Q: The target is the late competence development protein ComFB, from Bacillota.

Target sequence: MIRNYIELTVEETVDDVIQKYKEKNPNTCTCARCRLDTMAIALNNLPTRYVVTNEGEIYTKVAMDLVGGRAQIVAAILNAIKIVQSNPRH

Starting binder: SSEELINLLERAIRELERQIAREKRLVARAARAGDERARRRHQRNLRRNQRSHRILLGDHAEFMAQ

Backbone model:
């Protein structure tokens, strides 16, 4: 199966980053629309990384080889949160 | 807690600083070897890491001021 490793990692990471951001910024909206908008904006500012997956083995190797990958994902999510929270659609 | 976000940022900043240093060395090595494909690849990685580094430094400063 071919998967975008960046999309999977953003999906796994976005809620943790939003929660930590809300602890510093209590007015942060965490509704489903804001979450999805945050993910979309973050993903559009990240490169893709397509990988072949076999229930985890390939993820481990790709994650070990990804240069600056988690830090870049955190940066993109934080930037996306600021954009969404400045222009809420609700 | 607020310390958790700051700790997350500090770890990410340190990771980017290590990768920036590494990519700078790889750019220089590729340039000495005349390997233009590798040089361009590492230069792109370097620019991406530097952009993320600037963003996280700004976020870190902002949250430390709160």
């Amino acid at each position: 199966m071919i998967r975008n490793y960046i999309e999977l990692t953003v999906e796994e990471t976005v809620d943790d980053v939003i929660q930590k951001y809300k602890e510093k910024n209590p007015n942060t909206c965490t509704c489903a629309r804001c979450r999805l908008d945050t993910m979309a904006i973050a993903l559009n500012n990240l490169p893709t990384r397509y990988v072949v997956t076999n229930e985890g083995e390939i993820y481990t190797k790709v994650a070990m080889d990804l240069v600056g990958g988690r830090a870049q994902i955190v940066a993109a999510i934080l930037n996306a949160i600021k954009i969404v929270q400045s222009n809420p659609r609700h | 807690s607020s310390e958790e976000l700051i700790n997350l940022l500090e770890r990410a900043i340190r990771e980017l600083e290590r990768q920036i240093a590494r990519e700078k060395r790889l750019v220089a090595r590729a340039a000495r070897a005349g390997d233009e494909r590798a040089r361009r690849r590492h230069q792109r990685n370097l620019r991406r890491n530097q952009r993320s580094h600037r963003i996280l430094l700004g976020d870190h400063a902002e949250f430390m001021a709160q």

All structures and binding outcomes here are predictions from modelled complexes, not measurements.

For the binder substitution L5Q, in which direction does binding change?

A: Predicted binding deteriorates. Position 5, in the binder's first helix, trades a hydrophobic leucine for a polar glutamine. Neither design is placed reliably on the target, so contacts cannot explain the difference. The starting design remains the reference, the best so far.

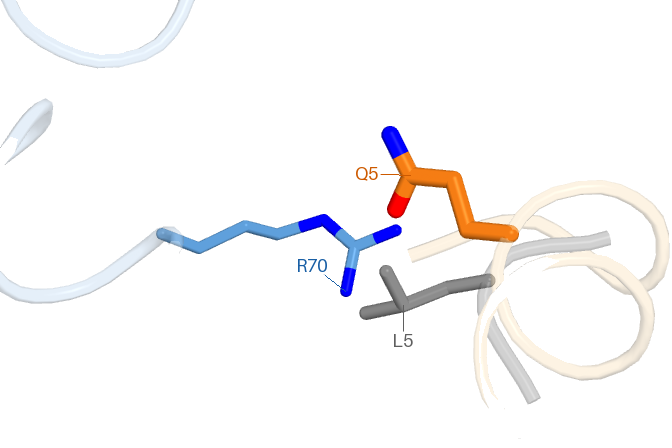
L5Q near target R70, with the old binder laid onto the new pose, the old side chain in gray, the new one in orange and the target in blue. These views use one predicted model apiece and draw its polar contacts as dashes; only those that persist from model to model count as bonds in the text.

Q: Suppose I claim that R48H makes a better binder than the reference. Do you agree?

A: I disagree; it is predicted to be about equal. H48, in the binder's second helix, rests against target Q72 and hydrogen bonds to it, but the reference offers no dependable pose for comparison. The substitution is not kept.

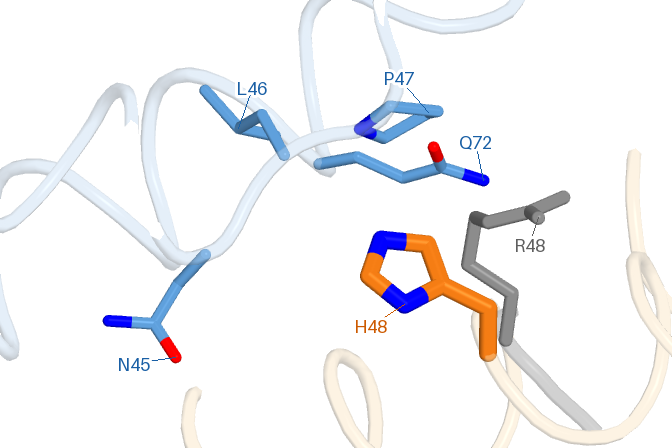
R48H with target N45, L46, P47 and Q72.

Q: Would E3D likely compromise the binder's hold on the target?

A: Unlikely; the hold is predicted to tighten greatly. Where the placement was uncertain, D3 in the binder's opening loop now forms a salt bridge with target K24. Aspartate keeps glutamate's charge on a side chain one carbon shorter, which may position it better for the lysine. This design becomes the reference.

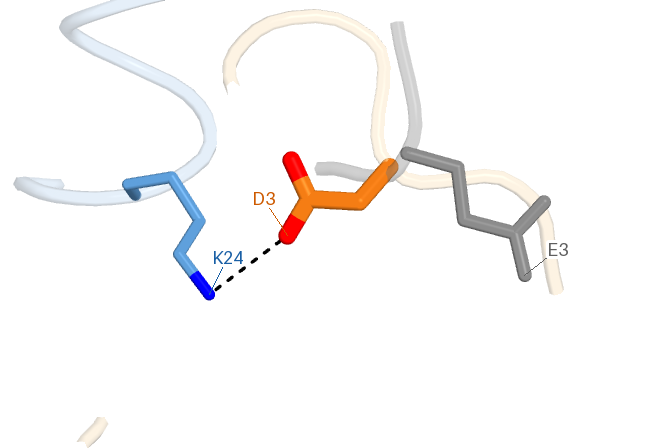
E3D with target K24.

Q: Do Q19N and R48N together leave binding intact?

A: Yes, predicted binding is essentially untouched. In the first helix, binder Q19 lies against target V67 and G68, whereas N19 hydrogen bonds to the G68 backbone. Binder R48 contacts target P47 and Q72, while the shorter N48 only grazes Q72. Binder N49 also loses its hydrogen bond to Q72. Gains and losses may cancel, and neither substitution is kept.

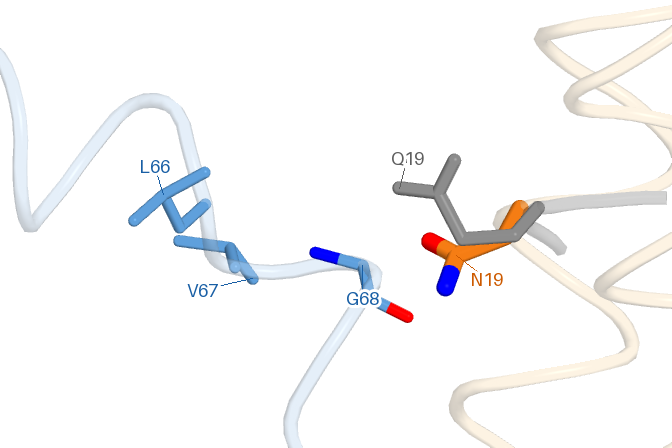
Q19N with target L66, V67 and G68.

Q: Which way does binding move with N49L?

A: Sharply downward, in the prediction. N49, in the binder's second helix, hydrogen bonds to target Q72. Leucine touches target V67 and Q72, but its side chain cannot make that bond. New contacts from binder N45 to V67 and a hydrogen bond from binder R48 to Q72 do not compensate, suggesting that a polar partner matters at position 49 itself. The reference stands.

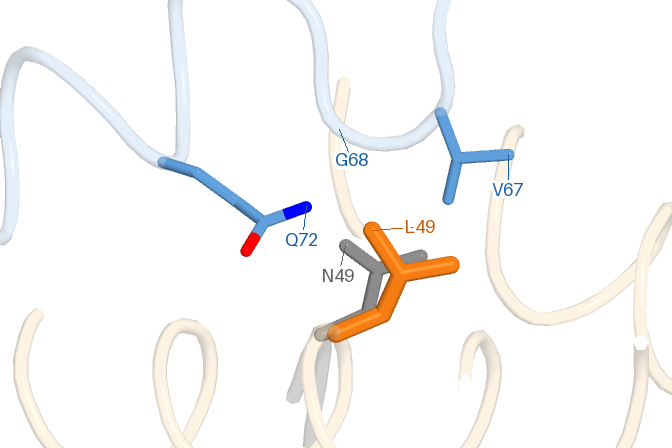
N49L with target V67, G68 and Q72.

Q: The I55M design binds better than the reference: agree or disagree?

A: Agree, it is predicted to bind better. I55, in the binder's second helix, has no consistent contact with the target, while M55 lies against target A75 and N79. The longer, flexible methionine probably reaches a surface that branched isoleucine cannot. The gain comes although binder R48 leaves target P47 and binder E62 loses its salt bridge to target K82. I55M joins E3D in the reference.

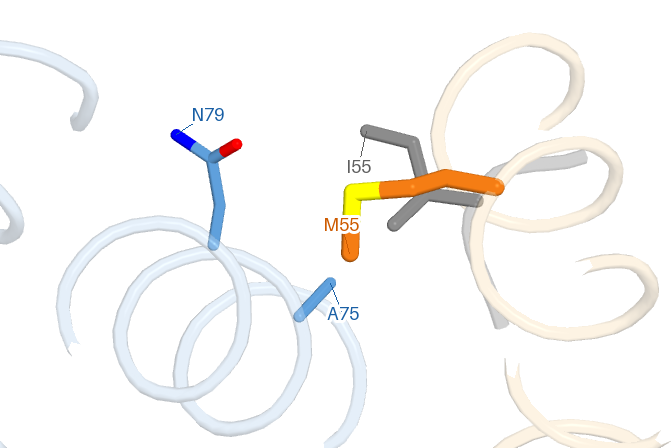
I55M with target A75 and N79.

Q: Is D3E likely to loosen the binder's grip?

A: Yes, the modelled grip is far weaker. Binder D3 rests against target K24 and pairs with its charge, while E3 finds no lasting partner. Binder L5 and L8 lose contact with target Y21 and V17, respectively, and binder E4 approaches the like-charged target E23. Binder S1 gains a backbone hydrogen bond to E23 and binder Q66 settles against K24, without rescuing the design. Aspartate seems to help seat this end of the binder, and it stays.

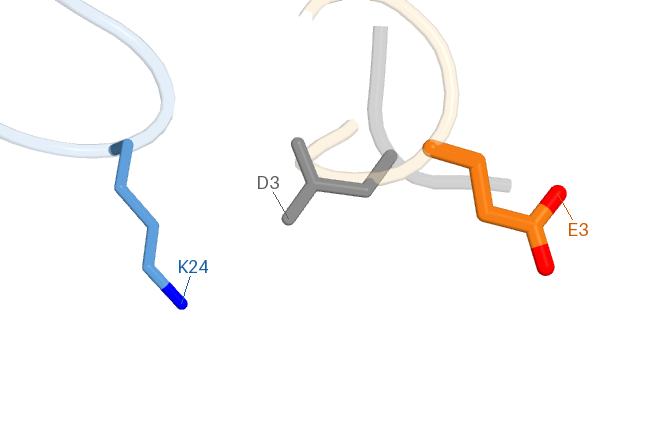
D3E with target K24.

Q: Does Q66Y leave binding intact?

A: No, it impairs predicted binding. At the binder's C-terminal tip, Q66 lightly brushes target K24 and N25, while tyrosine brushes only K24. A slim amide may suit this polar edge better than an aromatic ring, though such faint contacts explain little. Q66 is retained.

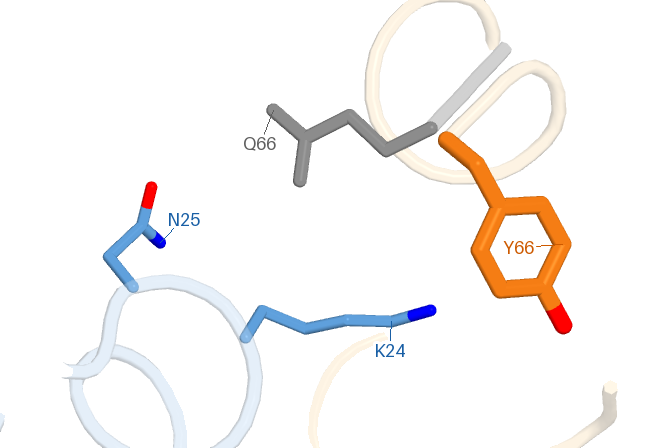
Q66Y with target K24 and N25.

Q: For N49V, what is the direction of any change?

A: Computed binding deteriorates. Valine contacts target V67, but the hydrogen bond from binder N49 to target Q72 disappears. As with leucine, hydrophobic contact appears to be a poor exchange for that bond. Elsewhere, binder E4 gains a salt bridge with target K20 while nearing the negative target E23. The reference keeps N49.

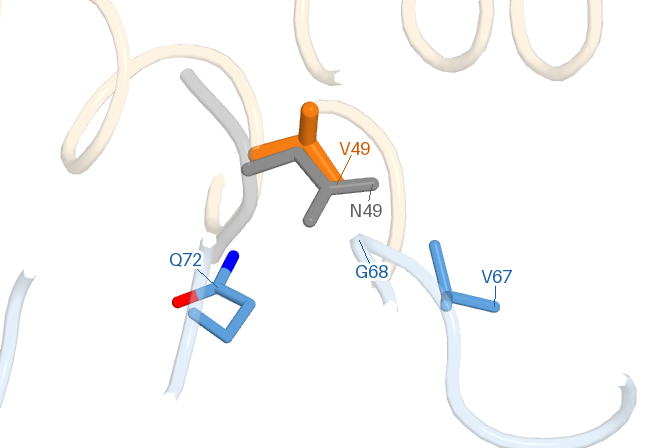
N49V with target V67, G68 and Q72.

Q: Would you agree that E15L improves on the reference?

A: No; it is predicted to bind far worse. E15, in the binder's first helix, sits against target A71 and hydrogen bonds to its backbone. Leucine preserves the contact but not the bond, so it may leave a backbone polar group unsatisfied. Binder E4 also moves near the like charge of target E23, and binder R48 regains target P47. The substitution is dropped.

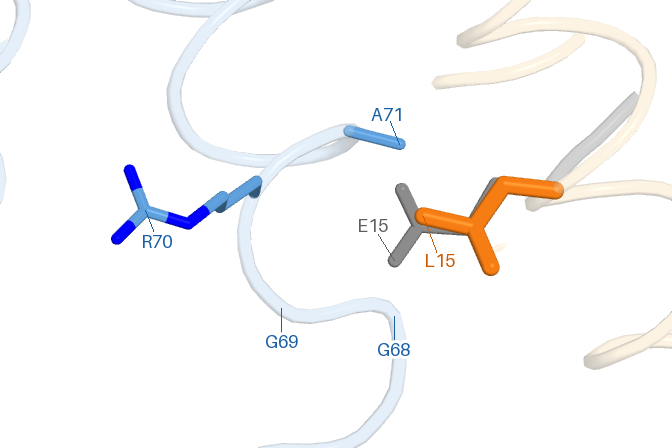
E15L with target G68, G69, R70 and A71.

Q: Would L5E compromise the hold on the target?

A: Yes, it is expected to do so severely. Binder L5 nestles among target K20, Y21 and K24, and with glutamate there the binder has no reliable placement. The tyrosine ring and the lysines' hydrocarbon stems probably form a patch that prefers a hydrophobic partner, which also fits the earlier L5Q result. L5 stays.

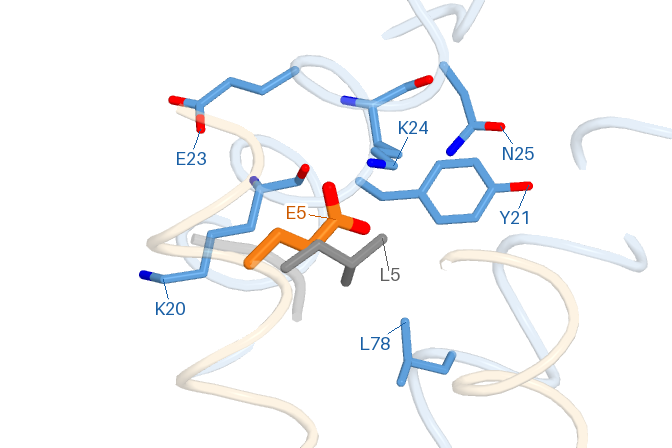
L5E laid onto the earlier design's pose, with target residues including K20, Y21 and K24.

Q: Is binding preserved with E4W and E15D together?

A: No, predicted binding is greatly impaired. In the reference, binder E4 contacts target K20, and binder E15 touches and hydrogen bonds to target A71. The new design's position is too uncertain to assign contacts. Tryptophan may be too bulky, or aspartate too short, but their effects cannot be separated. Neither is carried forward.

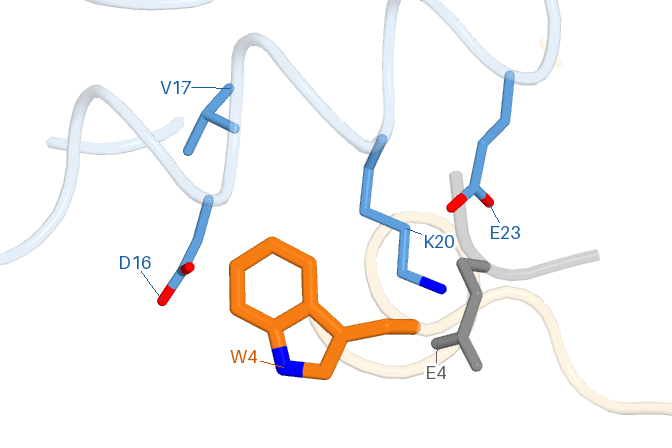
E4W with target D16, V17, K20 and E23.

Q: In which direction do L56W and D59Y take binding?

A: Steeply downward, as modelled. In the binder's second helix, L56 rests on target A75 and D59 forms a salt bridge with target K82. With both replaced, no trustworthy pose emerges. Crowding by the large rings and loss of the charge pair are both plausible causes, and neither substitution can be blamed alone. The reference is unchanged.

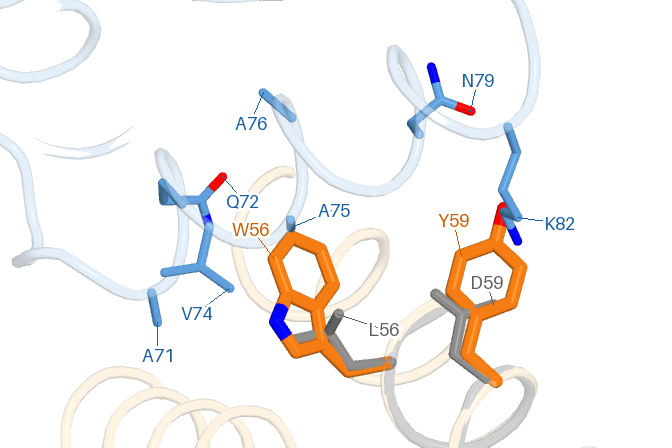
L56W and D59Y laid onto the earlier design's pose, with target residues including A75, N79 and K82.

Q: Say I claim that E4P with L9V beats the reference. Agree or disagree?

A: Agree, predicted binding is better. Binder P4 contacts target K20 as E4 does, while binder V9 only skims target L78, which L9 meets more fully. Binder S52 gains contact with target Q72 as binder R48 loses it, binder F63 meets L78, and binder E62 recovers its salt bridge to target K82.

Proline often suits the start of a helix, and here it removes a negative charge near target E23. The smaller valine might let the second helix settle differently. Neither explanation is isolated, and both substitutions enter the reference.

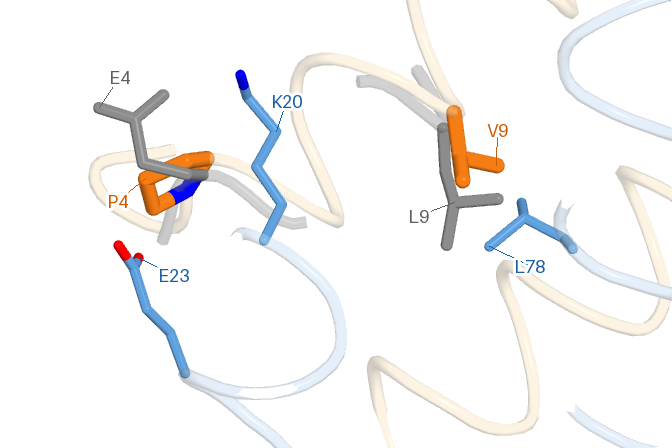
E4P and L9V with target K20, E23 and L78.

Q: Are R48F and L56M likely to weaken the hold?

A: Unlikely; the predicted hold stays about the same. Binder F48 keeps arginine's contact with target P47, adds target V67 and Q72, and hydrogen bonds to Q72 through its backbone. Binder M56 keeps target A75 and adds L78. Binder E15 bonds to the backbone of target A71, and binder L16 and N45 reach Q72 and V67, respectively. However, binder S52 loses Q72 and binder F63 loses L78, which may offset the gains. Neither substitution is kept.

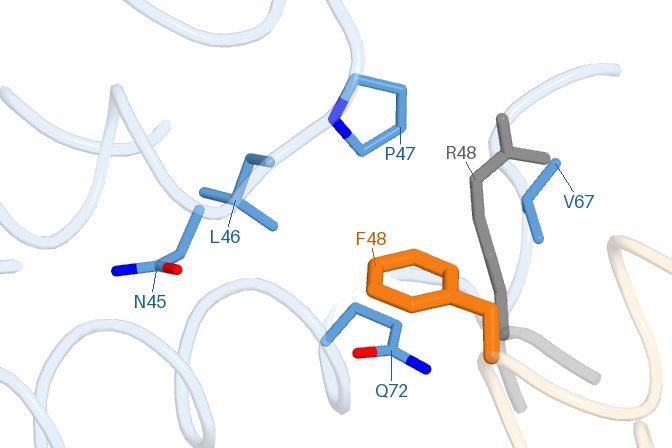
R48F with target residues including P47, V67 and Q72.

Q: Does R51Y leave binding intact?

A: Yes, computed binding is essentially unchanged. R51, in the binder's second helix, only grazes target N45, and tyrosine makes no persistent contact, so the position seems peripheral. Binder M55 loses target N79 at no evident cost. The reference keeps R51.

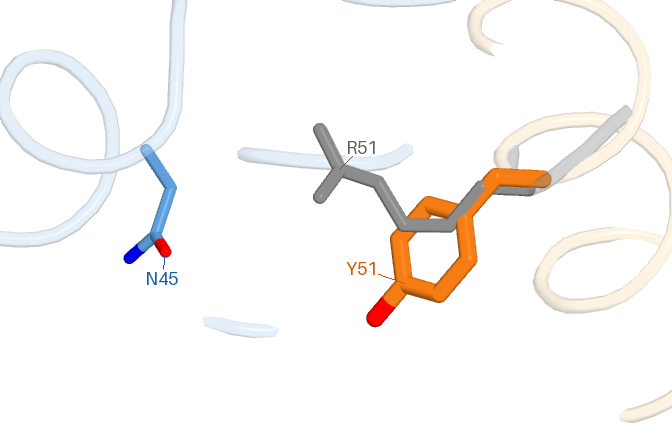
R51Y with target N45.

Q: Which design ranks best overall?

A: The one carrying E3D, E4P, L9V and I55M. It is predicted to bind far better than the start, with a confidently modelled interface.

Its sequence: SSDPLINLVERAIRELERQIAREKRLVARAARAGDERARRRHQRNLRRNQRSHRMLLGDHAEFMAQ

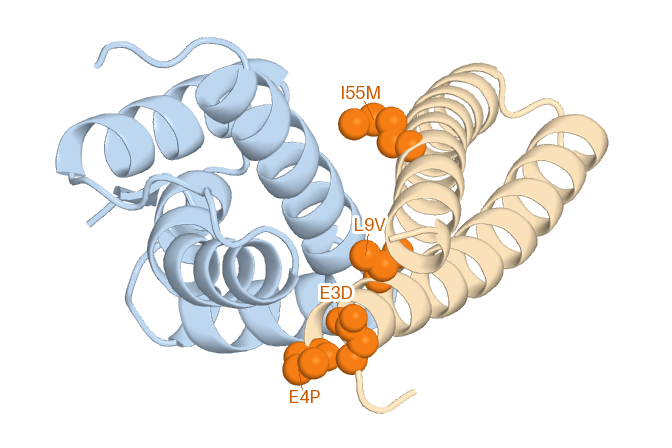
The whole final complex, with the target in pale blue, the binder in pale orange and side chains that differ from the start as orange spheres.

Q: What does this target want from a binder?

A: The predictions favor hydrophobic contacts bordered by well-placed polar groups. Near the binder's N-terminus, they favor aspartate at 3 for target K24 and leucine at 5 for target K20, Y21 and K24, with proline at 4 and valine at 9 supported only as a pair. Position 15 does better with glutamate than leucine beside target A71, although its hydrogen bond is absent from the final model.

In the second helix, they favor asparagine at 49 to bond with target Q72 and methionine at 55 to reach target A75. The best design also sets binder L8 against target V17, L56 against target A75, F63 against target Y21 and L78, and acidic D59 and E62 beside target K82, though none of these is varied alone.

The predictions argue against glutamate at 3, polar residues at 5, hydrophobic replacements at 49, tyrosine at 66, and the pairs E4W with E15D and L56W with D59Y. Designs altered at 48 or 51 show little change in predicted binding, even when they add contacts.